Biochemist: The surface this nanobody covers is a helical stretch and the neighbouring strand and loops of an MvdC/MvdD family ATP-grasp protein from Streptomyces.

The target sequence is: MARTVLVVTALEDVTADWVIAALNERGVTVVRVDPADVGPRLSFGFRIGADAPAWSGLLRTESRDVELGEVGAVYHRRPTPFRDRFARLPRQQRDFAAVEARHGLGGVLNDLRSAVYVNRPAAVARAEFKPGQLRRFAELGLRIPATLVTNDLVAARDFAARHPSVVCKTFRGLPPGEDGRAGAIWTQRVHSDDSTTRSR

The starting nanobody, numbered sequentially along its chain, is: QVQLVESGGGLVQPGGSLRLSCAASGFTIRDIAMSWVRQAPGEGFEWVSSISYRGRTRDGDSAKGRFTTSRDDAKNTLYLQMSNLQPEDTGVYYCATGGGGRSVKLFGSWGQGTQVTVSS

Predicted structure:
């Protein structure tokens, strides 16, 4: 089965050029991304819920789109740090946006259960990000709300239209940025009056 | 089966312009850097320019201000627009995969080249 290789690195990377050229010559589908391009050059809509205990959804890049389920390998190299992407923002806003992108977009891309990871940094492998925590809870059979992680307003509106009520949260407890440039997490509001004490 | 084929060379007068193309077949140029290299008669290879997978260019000293490199990934083609050509620009122009370094020995696949001759 031909699976997509996601190559995570900065704009200029000679080693990535060689690896991708070799993959292209073998007919392997490659999507190259620098996650710090989050915004107009890189958008995403990732979903998880109790019935599907794995992150799914679409990553849209300038060259092509990839469904997370199609990713069979992730080759991590030298992506641009998120805070360099947001350097023009005032410091507090820059630091906030970088943390949200790292935990949201970064957290989901680091948690693809069906993918083999190559060159995964030890610090990233040790990190506990909320997307991975949500996936682990779903795998254990714990009830989690339907959840979307996105920087795409259309995806957010579609999610809100499909659920009775939603909330937009932050990963680190700071107030969310209203522009959504770094991405945000959207969850179905738990209907406490509607939860009938049923176990799931 | 992997091929890069350059075209668009020819004879042009000093001050003139040419547009070179490099068509790739047997593989896609998506997501890799590409480069132009030239070789003047009796000389070694000279790096002309490179273009990143997203279109950011880096130019060699001889190309700055006169040559523009571009790519069209949907057509699997690399371009070099040359202007204000001078006799010193005469040579065979090659395209190659790769481009992060300035050393031509780090480039992967190469085309067969297209001749550019600039003379009165």
């Amino acid at each position: 089965m031909a699976r997509t290789v996601l190559v995570v690195t900065a704009l200029e990377d000679v080693t990535a050029d060689w690896v991708i050229a070799a993959l292209n010559e073998r007919g392997v589908t490659v999507v190259r991304v620098d996650p710090a391009d989050v915004g107009p050059r890189l958008s995403f809509g990732f979903r998880i819920g109790a019935d599907a205990p794995a992150w799914s959804g679409l990553l849209r890049t300038e060259s092509r789109d990839v469904e997370l389920g199609e990713v069979g390998a992730v080759y991590h190299r030298r992506p641009t740090p998120f805070r360099d992407r947001f350097a023009r923002l005032p410091r507090q806003q820059r630091d906030f946006a970088a943390v949200e992108a790292r935990h949201g977009l970064g957290g989901v891309l680091n948690d693809l259960r069906s993918a083999v990871y190559v060159n995964r940094p030890a610090a990233v492998a040790r990190a506990e990000f909320k997307p991975g925590q949500l996936r682990r809870f779903a795998e254990l059979g714990l009830r989690i709300p339907a959840t979307l992680v996105t920087n795409d307003l259309v995806a957010a509106r579609d999610f809100a239209a499909r659920h009775p009520s939603v909330v937009c949260k932050t990963f680190r407890g700071l107030p969310p940025g209203e522009d959504g440039r770094a991405g945000a997490i959207w969850t179905q509001r738990v209907h406490s009056d509607d939860s009938t004490t049923r176990s799931r | 089966q992997v091929q890069l084929v350059e075209s668009g060379g020819g004879l042009v007068q000093p001050g003139g312009s040419l547009r070179l193309s490099c068509a790739a077949s047997g593989f896609t140029i998506r997501d890799i850097a590409m480069s132009w290299v030239r070789q003047a008669p009796g000389e070694g290879f000279e790096w002309v320019s490179s273009i990143s997978y997203r279109g950011r260019t880096r130019d060699g000293d001889s190309a700055k201000g006169r040559f523009t490199t571009s790519r069209d990934d949907a057509k699997n083609t690399l371009y070099l627009q040359m202007s204000n050509l001078q006799p010193e620009d005469t040579g065979v122009y090659y395209c190659a995969t790769g481009g992060g370094g300035r050393s031509v020995k780090l480039f992967g696949s190469w085309g067969q080249g297209t001749q550019v001759t600039v003379s009165s």

How do they meet?

Structural biologist: Every structure and outcome here is a computed prediction, with no experiment behind it. The binder's CDR1 lies along target helix residues D17, I20, A21, N24 and E25 and reaches R32, S63 and R64. CDR2 gathers around target L11, with salt bridges to E12 and D37.

Biochemist: What happens with D31L/G98S, in CDR1 and CDR3?

Structural biologist: That design comes out ahead in the prediction and becomes the parent sequence. Binder D31 touches target I20 and R32, hydrogen-bonds to S63 and pairs with R64. Leucine gives up the I20, S63 and R64 contacts but rests against V30, V31 and R32, keeping the backbone hydrogen bond to R32. Binder G98 has no steady contact, whereas serine hydrogen-bonds to target D17. Binder R30 also no longer sits close to the like-charged R64. Greasy packing and the new hydrogen bond could both help, but their shares cannot be separated.

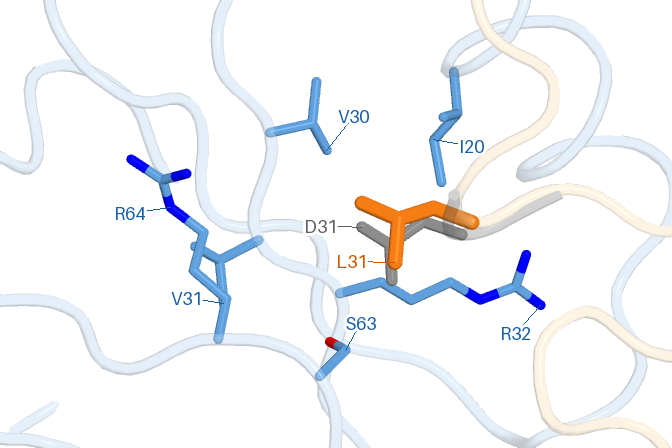
D31L with target I20, V30, V31, R32, S63 and R64, with the old side chain gray, the new one orange and target residues blue. Here and below, any dashes link polar atoms that lie close in one sampled model; the description keeps to bonds found in a majority of the models.

Biochemist: And T28V, in CDR1?

Structural biologist: Predicted binding is much weaker. Valine keeps the backbone hydrogen bond to target N24 but loses threonine's packing against it. Binder L31 gains contact with target I20, while binder I32 loses A21. The two side chains are similar in shape, so the hydroxyl may help seat the loop beside this polar residue.

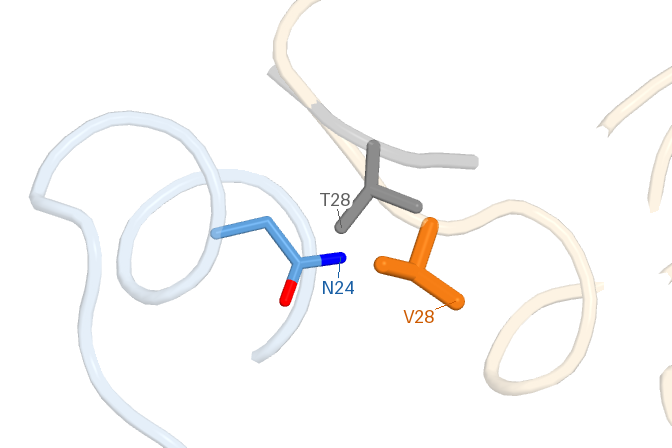
T28V beside target N24.

Biochemist: What about L106T, in CDR3?

Structural biologist: It comes out behind in the prediction. Both residues touch target V14 and make a backbone hydrogen bond to W18, so the contacts do not explain the difference. Leucine's larger hydrophobic surface may simply suit those neighbours better.

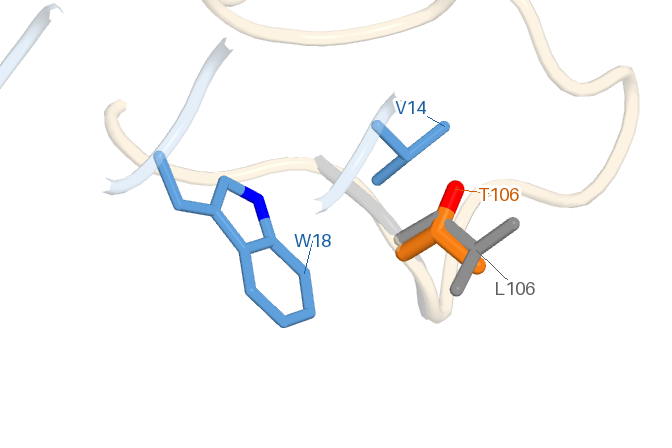
L106T with target V14 and W18.

Biochemist: How does I32L/S52W fare?

Structural biologist: It is expected to be a far weaker binder, and it has no reliable docked arrangement. In the parent sequence, CDR1's I32 nestles against target D17, I20 and A21, and CDR2's S52 touches L11. Leucine branches differently and tryptophan is much bulkier than serine, so either could spoil a close fit.

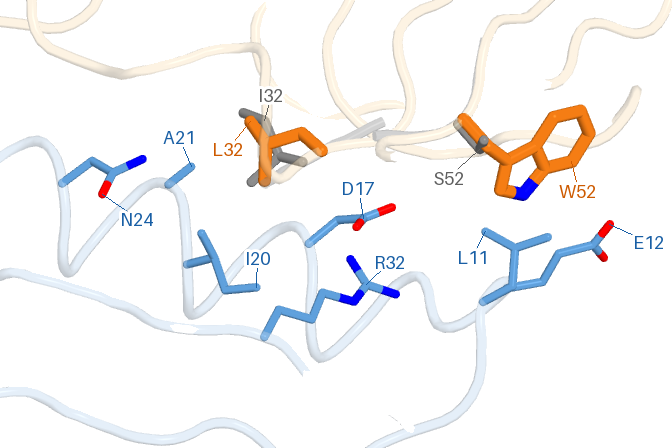
I32L/S52W with target L11, E12, D17, I20, A21, N24 and R32.

Biochemist: What does F27L/R30N do to CDR1?

Structural biologist: Predicted binding falls sharply, and the nanobody's placement becomes uncertain. In the parent sequence, F27 lies against target E25 and R30 makes a backbone hydrogen bond to N24. Asparagine could in principle keep that bond, while leucine lacks the ring's broad face, but neither substitution can be singled out.

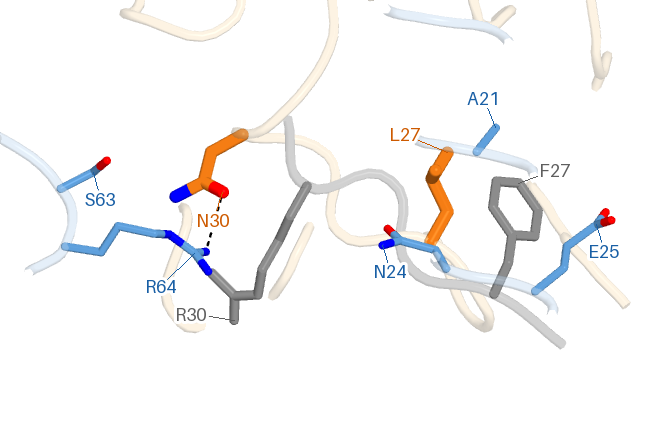
F27L/R30N with target A21, N24, E25, S63 and R64.

Biochemist: And A33N/R54H, spanning CDR1 and CDR2?

Structural biologist: That design comes out far behind in the prediction. Binder A33 makes a backbone hydrogen bond to target D17, whereas asparagine bonds to the backbone of L11 instead. Binder R54 leans on L11 and forms salt bridges with D37 and E62, despite the nearby positive R41. The shorter, mostly neutral histidine only grazes L11, D37 and E62.

The changes spread, too. Binder R56 moves from L11 to R41, R30 approaches R64, F27 leaves E25, and L106 loses its bond to W18. This suggests the whole interface shifts, through either substitution or both.

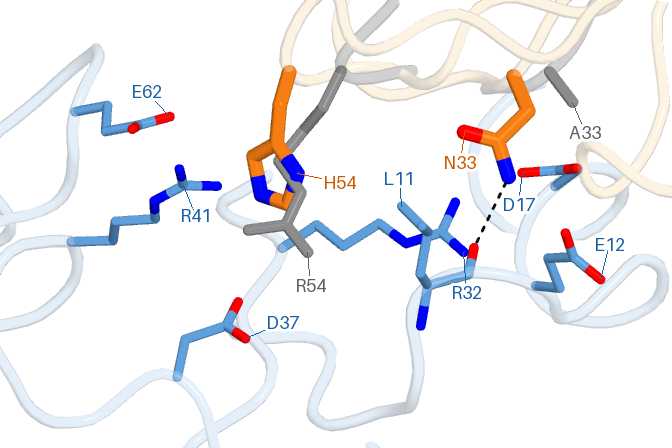
A33N/R54H with target L11, E12, D17, R32, D37, R41 and E62.

Biochemist: What comes of L31I/G108A?

Structural biologist: A much weaker binder is expected, with no dependable model of the complex. The parent's L31 fits against target V30, V31 and R32, and G108 in CDR3 only brushes W18. Isoleucine branches next to the backbone, which might disturb the bond to R32, while alanine could restrict CDR3. Either could account for it.

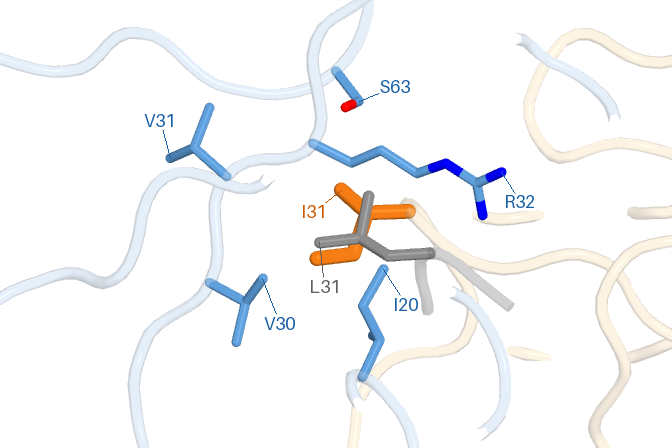
L31I with target I20, V30, V31, R32 and S63.

Biochemist: What about R30E, reversing a charge in CDR1?

Structural biologist: Predicted binding is stronger, and this becomes the parent sequence, with D31L/G98S retained. Glutamate keeps the backbone hydrogen bond to target N24 and adds a salt bridge with R64. That arginine pairs with binder D31 in the starting design, so E30 plausibly restores an acidic partner while leaving L31 on its hydrophobic patch.

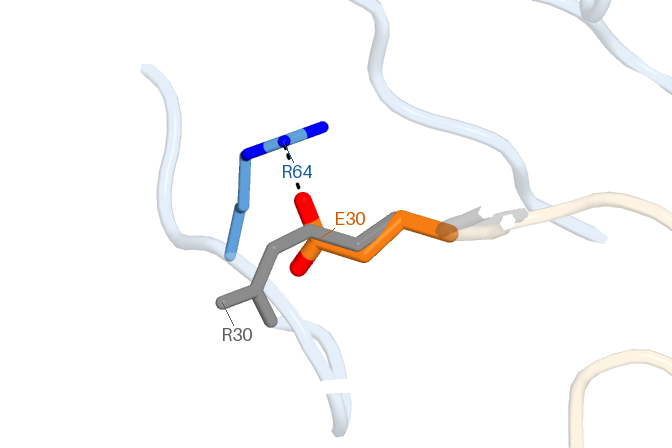
R30E with target R64.

Biochemist: How does R54N compare, in CDR2?

Structural biologist: It falls behind in the prediction. Asparagine hydrogen-bonds to target E62, but arginine's salt bridges to D37 and E62 and its packing on L11 are gone. Escaping the like charge of R41 apparently does not compensate. Reach and positive charge seem to matter here, which would also fit the histidine result.

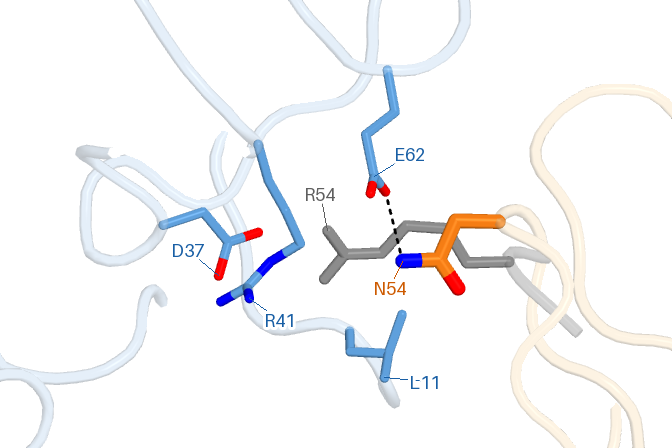
R54N with target L11, D37, R41 and E62.

Biochemist: And F27R, in CDR1?

Structural biologist: Predicted binding is far weaker, and no convincing docking emerges. The parent's F27 rests on target E25, so a positive charge might look attractive. However, phenylalanine at this position often supports the CDR1 fold, and arginine may be a poor replacement in that role. The same could hold for leucine in F27L/R30N.

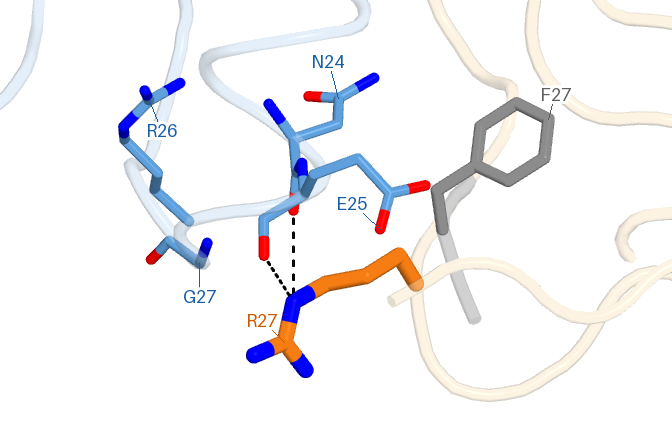
F27R with target N24, E25, R26 and G27.

Biochemist: What is the result for L31R/F107H?

Structural biologist: It comes out well behind in the prediction, without a trustworthy placement. Binder L31 sits against target V30 and R32, and F107 in CDR3 makes only glancing contact with W18. Arginine at 31 would bring positive charge near target R32 and R64, and histidine makes 107 more polar. Both are possible causes.

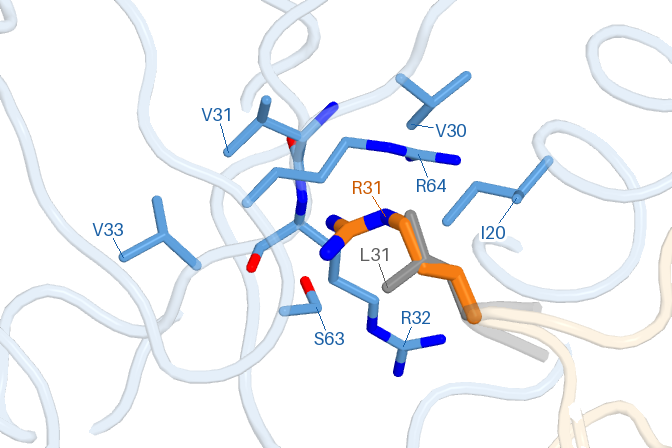
L31R overlaid on the parent's pose, with target I20, V30, V31, R32, V33, S63 and R64.

Biochemist: And L31E by itself?

Structural biologist: That is expected to be a much weaker binder, with no settled position on the target. The parent's leucine covers V30 and R32 and bonds to R32 through its backbone. Glutamate might fit poorly against that nonpolar surface, and it adds an acid beside binder E30. Aspartate at 31 does dock in the starting design, so length and surroundings probably matter as well as charge.

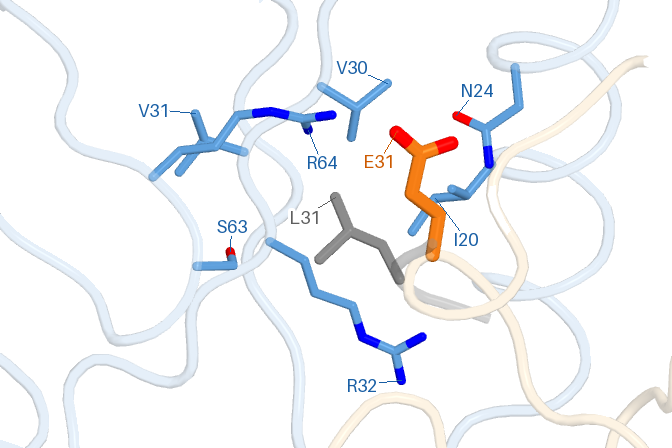
L31E overlaid on the parent's pose, with target I20, N24, V30, V31, R32, S63 and R64.

Biochemist: What does F107N do in CDR3?

Structural biologist: Predicted binding is weaker. Asparagine packs against target W18, which phenylalanine hardly reaches, but binder L106 loses its backbone hydrogen bond to W18. The ring may hold the loop in shape for its neighbour, so a new contact need not be a net gain.

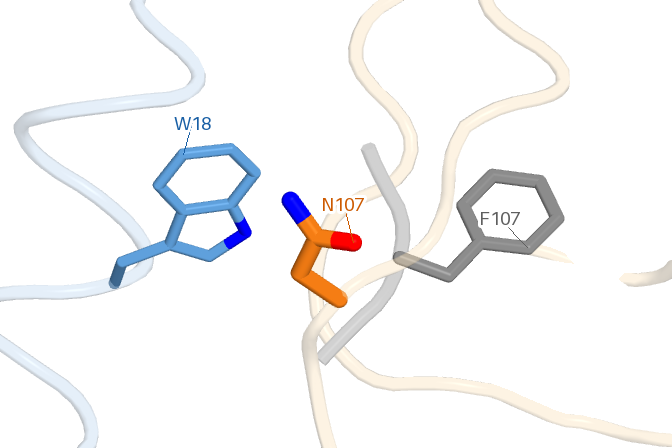
F107N beside target W18.

Biochemist: How about F27L/R54H?

Structural biologist: The design lands far behind in the prediction, and its binding geometry is unresolved. It removes both the ring that lies on target E25 and the arginine that spans L11, D37 and E62. Other single substitutions at each position also weaken predicted binding, so both may contribute, though neither of these is isolated.

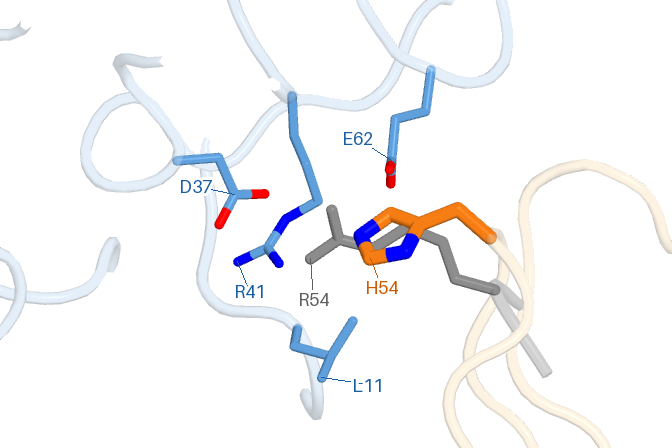
R54H with target L11, D37, R41 and E62.

Biochemist: And L31V/G108D?

Structural biologist: Predicted binding is much weaker, with no credible arrangement of the complex. Valine is shorter than leucine and may not reach target V30 and R32 as well. Aspartate puts a charged side chain where glycine merely skims W18. As with L31I/G108A, the cause could lie at either position.

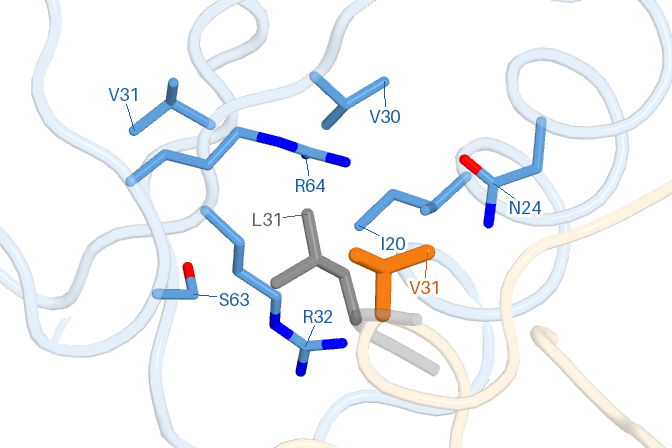
L31V overlaid on the parent's pose, with target I20, N24, V30, V31, R32, S63 and R64.

Biochemist: Which design is best overall?

Structural biologist: R30E/D31L/G98S, which comes out far ahead of the starting design in the prediction, although confidence in its interface is only moderate.

Its sequence is: QVQLVESGGGLVQPGGSLRLSCAASGFTIELIAMSWVRQAPGEGFEWVSSISYRGRTRDGDSAKGRFTTSRDDAKNTLYLQMSNLQPEDTGVYYCATSGGGRSVKLFGSWGQGTQVTVSS

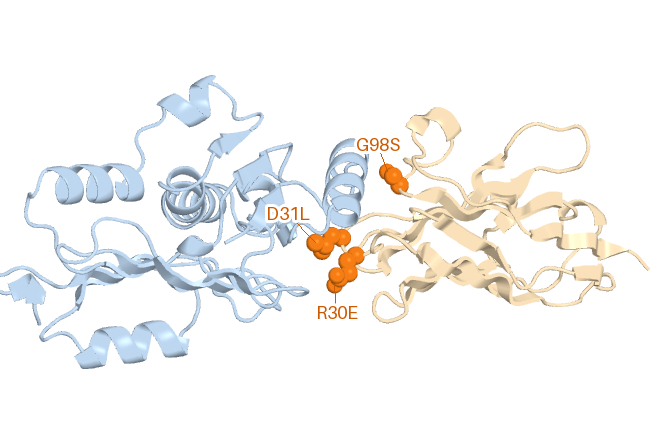
The whole final complex, with the target pale blue, the binder pale orange and side chains that differ from the start as orange spheres.

Biochemist: So what does this target want from a binder?

Structural biologist: In CDR1, the predictions favor an aromatic F27 against target E25, a hydroxyl-bearing T28 beside N24, an acidic E30 facing R64, and leucine at 31 against V30 and R32. In CDR2, they favor the long, positive R54 reaching target D37 and E62. In CDR3, they favor hydrophobic L106 and F107 near target W18. The best design also has S98 bonding to target D17, and keeps I32 and A33 on the helix, a small S52 by L11 and glycine at 108, though none of these is varied alone.

The predictions argue against arginine at binder position 27, valine at 28, glutamate at 31, a short neutral residue at 54, and small polar residues at 106 or 107. They also suggest caution with charges chosen only because an opposite charge lies nearby, since the side chain has to fit as well.